Q: How does a small helical binder hold a site that mixes greasy side chains with exposed backbone and polar groups? The target is a DUF2283 domain-containing protein from an unclassified Pseudomonas.

Target: MTTQITNNPDSNSAYMKLSKEKIAYTLPIDEGVLADYDKNGIVVGIEVIFFSQWKNLNWSELQAKAMQKTKGSAQKPIPKMSK

Starting binder: PSDLERLEEAVNEYKKMLQRMFGISEEEADEIFKDAERDLKRIMEEEGMPFERALFLLRIFFLVQARILEAQQ

A: It has to cover the nonpolar surface while giving buried polar groups a partner. Here the binder's second helix runs along target residues T3 to N7, and its third lies across M16, V48, F50 and their neighbors. All structures and outcomes here come from computer prediction, with no assay behind them.

Q: The first round makes R67W in the binder's third helix, where the arginine only grazes target I78. What happens?

A: Predicted affinity is higher, and R67W is kept. The tryptophan reaches target Y37, V43, P77, I78 and P79, so its broad ring probably covers nonpolar surface that arginine left open.

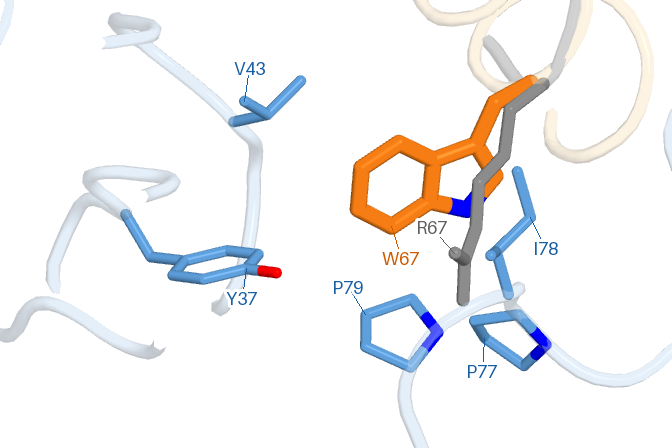
R67W beside target Y37, V43 and P77 to P79, with the old binder overlaid on the new pose, the old side chain gray, the new one orange and target residues blue. Only one of the repeated predictions is pictured each time, with dashes for its possible hydrogen bonds; some don't hold up in repeat predictions, and the text doesn't count them.

Q: What about E70R, at a glutamate with no lasting target contact?

A: It is predicted to diminish binding sharply. The arginine hydrogen-bonds to the backbone of target A66 and Q68 and touches M67, while binder W67 loses target I78. The new bonds may come at the expense of neighboring packing.

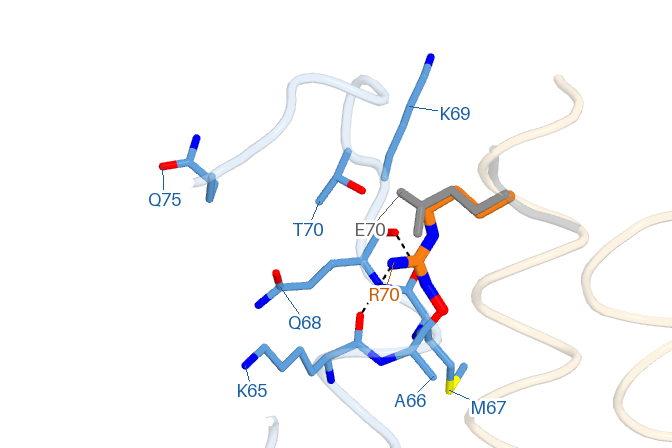
E70R with target A66, M67 and Q68.

Q: Binder F56 sits against target V48, F50, W54 and L57. How does F56Y fare?

A: Predicted affinity is far lower, and the complex can no longer be modelled reliably. Tyrosine adds only a hydroxyl, which likely finds neither room nor a partner in this hydrophobic cluster.

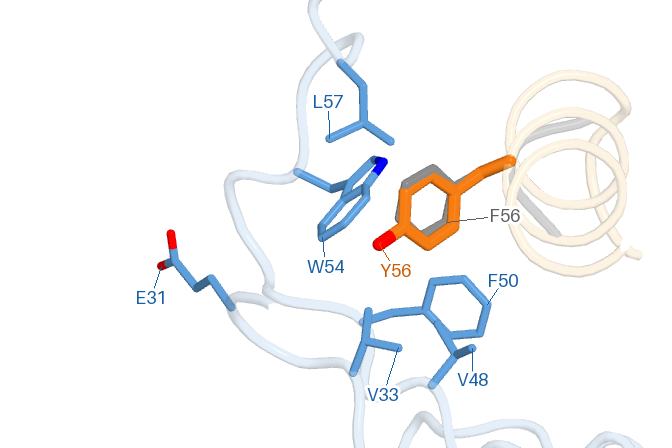
F56Y overlaid on the earlier pose, among target V48, F50, W54 and L57.

Q: Next is F62P+L63Y. Binder F62 has no regular contact, and L63 touches target W59.

A: The pair is computed to be strongly unfavorable, leaving no trustworthy placement. Proline lacks the amide hydrogen a helix needs and could disrupt the third helix, though the tyrosine's share cannot be separated.

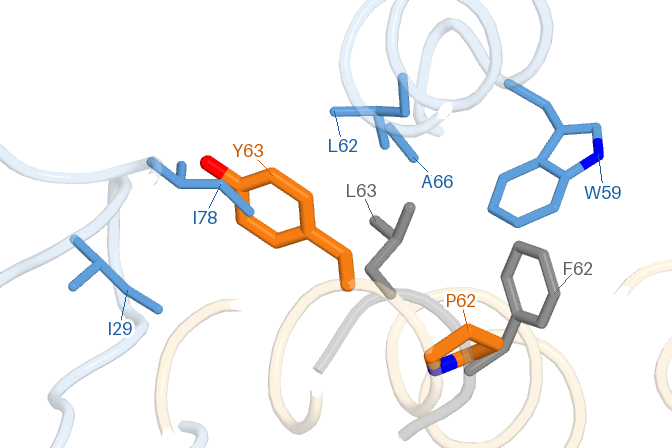
F62P+L63Y overlaid on the earlier pose, near target W59, L62 and A66.

Q: And L57E+I68A? Binder L57 rests on target A14, M16, V48 and F50, and binder I68 on target V43.

A: Predicted affinity falls steeply, and the binding mode becomes uncertain. Burying a carboxylate among nonpolar groups is probably costly, but shortening I68 may contribute too.

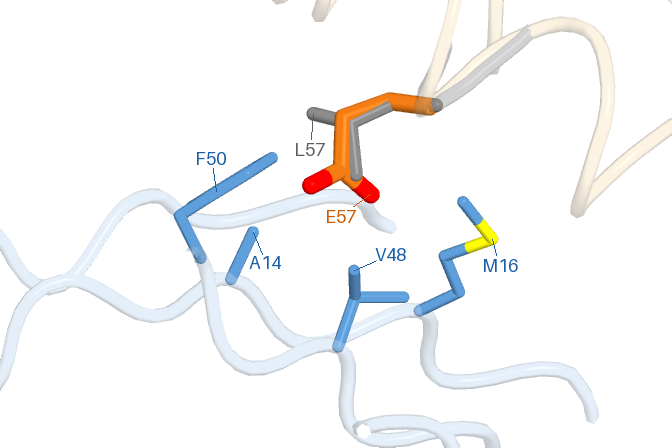
L57E overlaid on the earlier pose, facing target A14, M16, V48 and F50.

Q: What if that same leucine alone changes, to an uncharged residue, as L57N?

A: This too is predicted to diminish binding greatly, with no dependable complex. Asparagine is close to leucine in size, so both variants suggest that the pocket rejects polarity, charged or not.

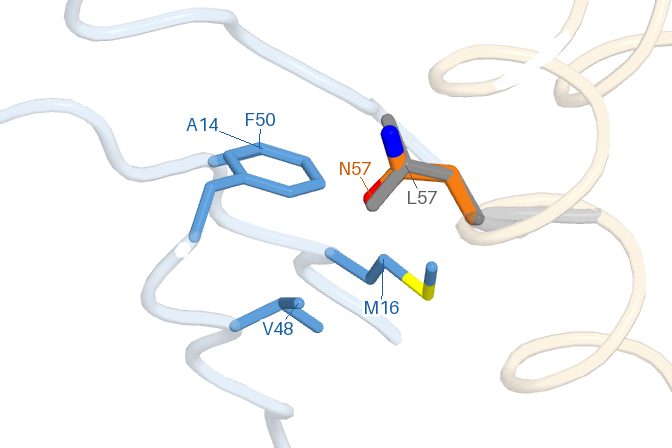
L57N overlaid on the earlier pose, facing target A14, M16, V48 and F50.

Q: In A36L+R59W, binder A36 brushes target T3 and I5, and binder R59 lies against target W59. What follows?

A: The combination is computed to be unfavorable. The leucine meets target T3 and I5 more fully, and the new tryptophan contacts target L62, K65 and A66, hydrogen-bonding to the L62 backbone. But the binder moves, and its I43 loses target T6. The added bulk may unsettle the fit, though neither mutation is isolated.

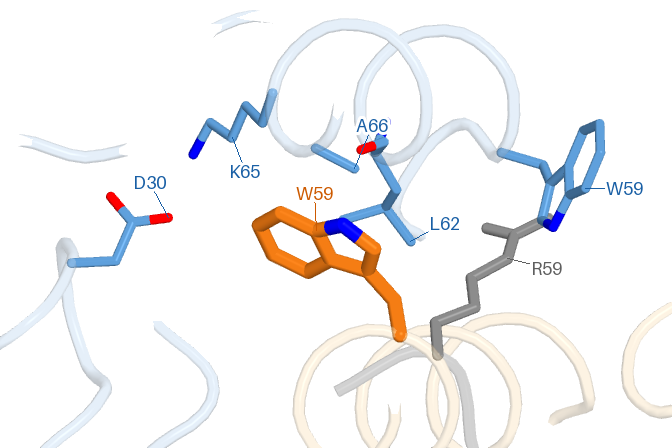
R59W with target W59, L62, K65 and A66.

Q: Binder E47, in the second helix, hydrogen-bonds to target N7. What does E47R do?

A: Predicted affinity is much lower, and no convincing arrangement emerges. Glutamate can accept a hydrogen bond from the asparagine amide, whereas arginine's side chain donates them, which may spoil the pairing.

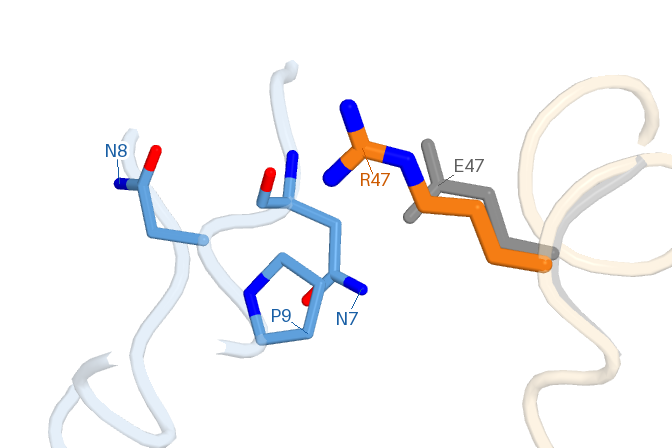
E47R overlaid on the earlier pose, near target N7, N8 and P9.

Q: Then I43S, where the binder's isoleucine spans target I5, T6 and N7?

A: It is computed to be highly unfavorable. Serine keeps only a faint touch on target N7, and binder Q65 loses its contact with target M1. A short polar group presumably cannot cover this strand as the branched hydrocarbon does.

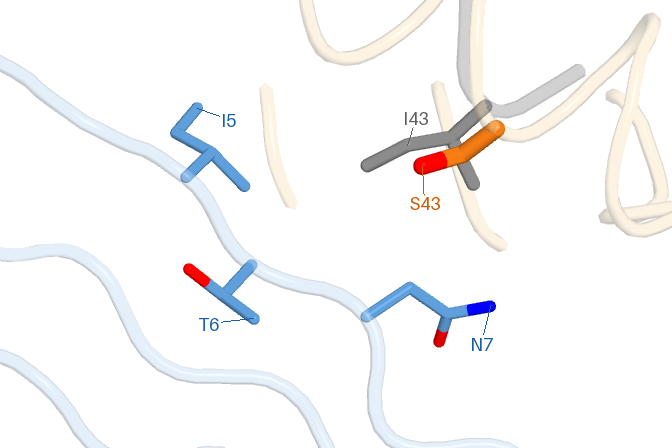
I43S along target I5, T6 and N7.

Q: Binder V64 contacts target I46. How about V64W?

A: Predicted affinity drops a long way, and the binder's position is unresolved. A space that suits valine is probably too tight for an indole ring.

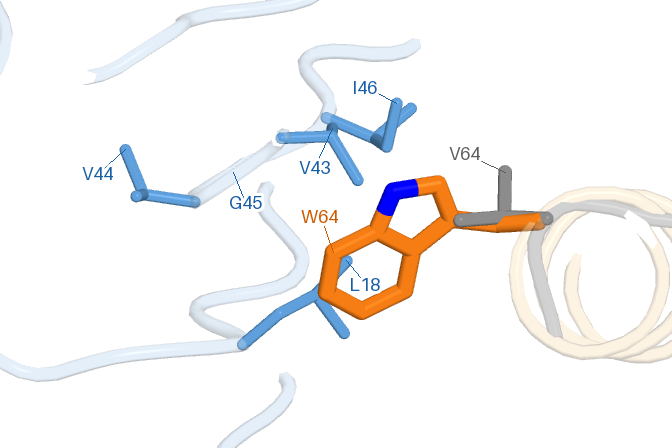
V64W overlaid on the earlier pose, near target L18, V43 and I46.

Q: Y14M changes the binder's first helix, at a tyrosine with no persistent target contact. Does it matter?

A: It is predicted to boost binding, and joins R67W in the best design so far. The methionine makes no consistent contact either. The binder settles differently, with its W67 leaving target V43 and its Q65 leaving target M1. These contacts do not explain the gain.

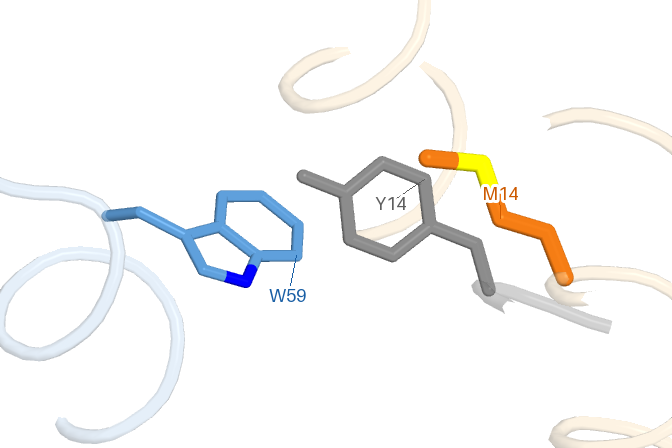
Y14M with target W59.

Q: And A71G, near the binder's end, where alanine makes no stable contact?

A: Predicted affinity is essentially unchanged, so alanine stays. Glycine also remains clear of the target, and a methyl group here seems to matter little.

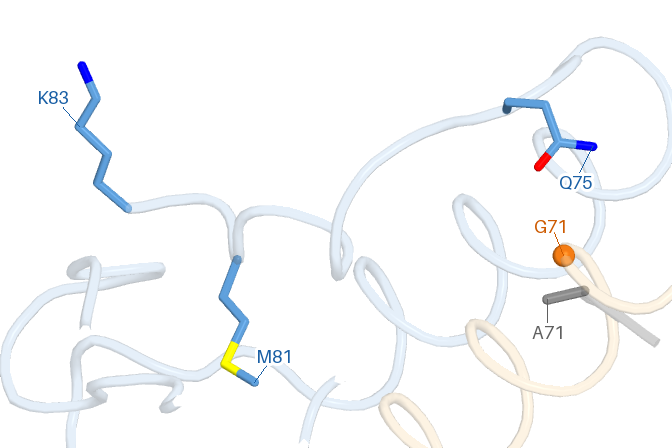
A71G with target Q75, M81 and K83.

Q: Binder I60 lies on target M16, V33 and V48. What comes of I60N?

A: The mutation is computed to be severely unfavorable, and the complex is modelled without confidence. As at binder position 57, an amide would likely give up water and find no hydrogen-bond partner in return.

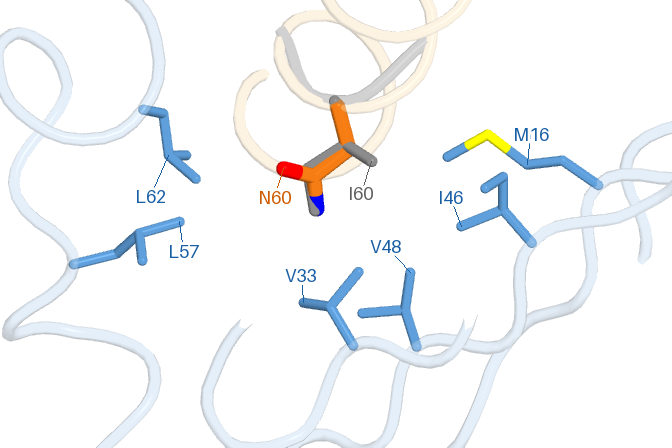
I60N overlaid on the earlier pose, among target M16, V33 and V48.

Q: Now Q65M+W67A. Binder Q65 skims target L18, and W67 at this stage contacts target I29.

A: Predicted affinity is higher, and both mutations carry forward. Methionine lies against target M1 and L18, while alanine just reaches P79. A flexible nonpolar chain plausibly suits that patch better than glutamine, and the tryptophan, having lost its earlier partners, may have become dispensable. The credit belongs to the pair.

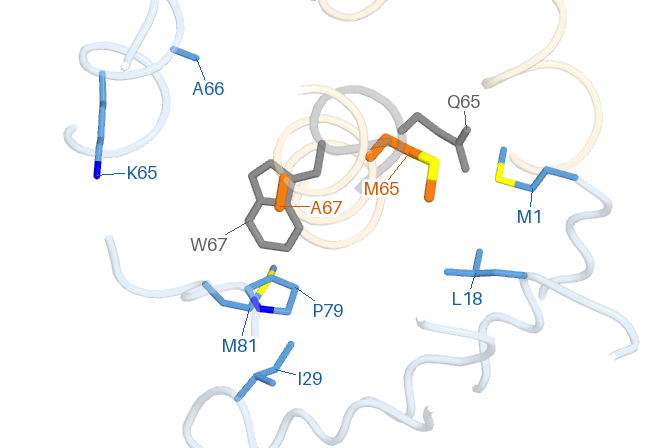
Q65M+W67A with target M1, L18, I29 and P79.

Q: Binder R53 hydrogen-bonds to target N12 and leans on F50. What about R53Q?

A: That is predicted to diminish binding. Glutamine holds no lasting contact, and the binder repositions. Arginine's length probably lets it cover the ring and reach the asparagine at once.

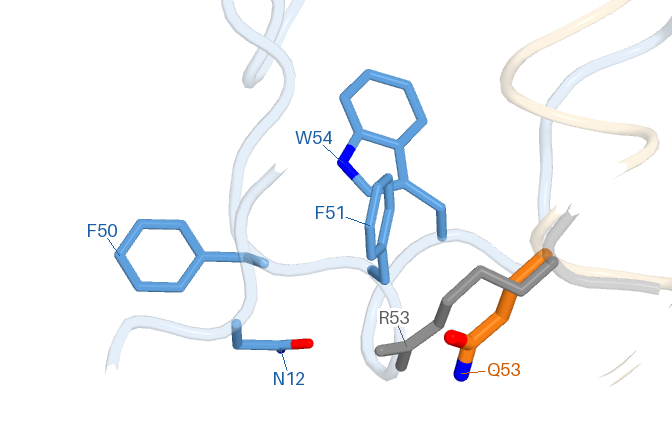
R53Q with target N12, F50 and W54.

Q: Suppose the mutation is R53Q+E70R, with binder R53 as before and E70 now lightly touching target T70?

A: Predicted affinity is lower than for the best design so far. Glutamine contacts target F50 and F51, and arginine hydrogen-bonds to the target M67 backbone. The bond to target N12 is missing in both R53Q variants, a plausible shared cost.

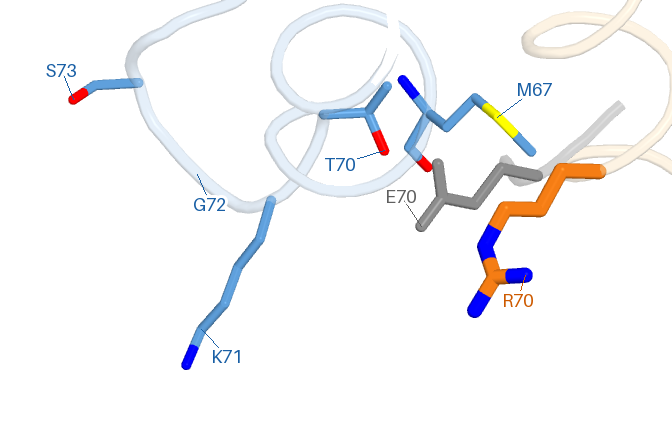
E70R with target M67, T70 and K71.

Q: Binder L63 now touches target W59, L62 and M81. How does L63K turn out?

A: Predicted affinity stays about level, and leucine is retained. Lysine keeps none of those contacts, and binder F56 loses target L57. The contacts leave this tolerance unexplained, though lysine may be able to turn toward water.

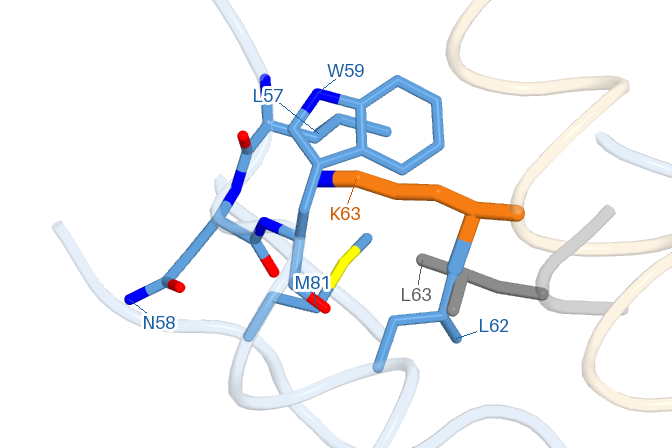
L63K with target W59, L62 and M81.

Q: What of E47Y+A71F, with binder E47 bonded to target N7 and A71 grazing target K76?

A: Together they are predicted to diminish binding drastically, and no reliable complex forms. As with E47R, losing the carboxylate is a likely cause, but the phenylalanine could also interfere.

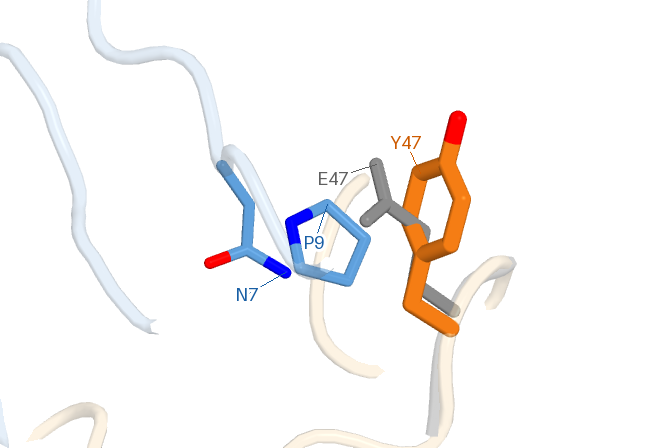
E47Y overlaid on the earlier pose, near target N7 and P9.

Q: Binder L40 rests against target I5. What does L40F give?

A: It is computed to be unfavorable. Phenylalanine still touches target I5, but binder I43 loses target T6, suggesting that the larger ring nudges the helix away from the strand.

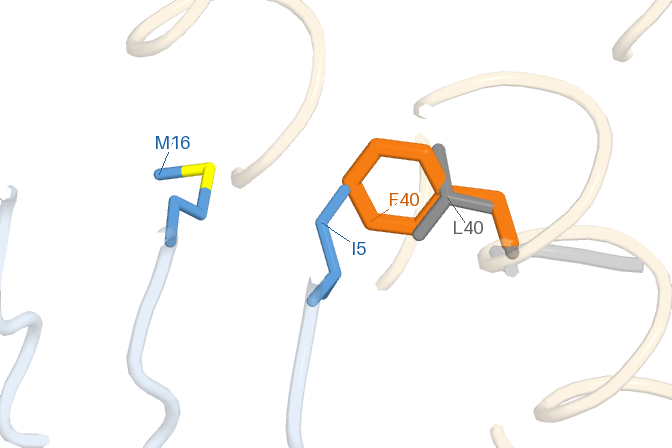
L40F with target I5 and M16.

Q: Which design is best overall?

A: The one from the Q65M+W67A round, which differs from the start by Y14M+Q65M+R67A and has far higher predicted affinity. In its confidently modelled complex, binder M14 does reach target W59.

Final binder: PSDLERLEEAVNEMKKMLQRMFGISEEEADEIFKDAERDLKRIMEEEGMPFERALFLLRIFFLVMAAILEAQQ

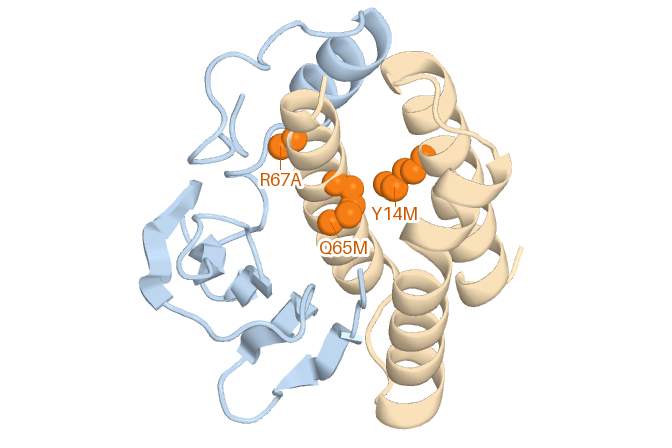
The whole final complex, with the target pale blue, the binder pale orange and side chains that differ from the start as orange spheres.

Q: So what does this target want from a binder?

A: The predictions favor a closely fitted hydrophobic face on the third helix: phenylalanine at 56, aliphatic side chains at 57 and 60, and a small valine at 64, covering target M16, V33, I46, V48, F50 and W54. Methionine at binder 65 extends that face to target M1 and L18, though its support comes only alongside alanine at 67. Methionine is also preferred to tyrosine at binder 14, for unclear reasons.

Along target I5 to N7, they favor binder L40 and I43, with polar anchors from binder E47 to target N7 and binder R53 to target N12. Lysine at binder 63 and glycine at 71 are tolerated. The changes to avoid are polar groups in the hydrophobic core, extra bulk at 40 or 64, loss of either anchor, arginine at 70 and probably proline within the third helix.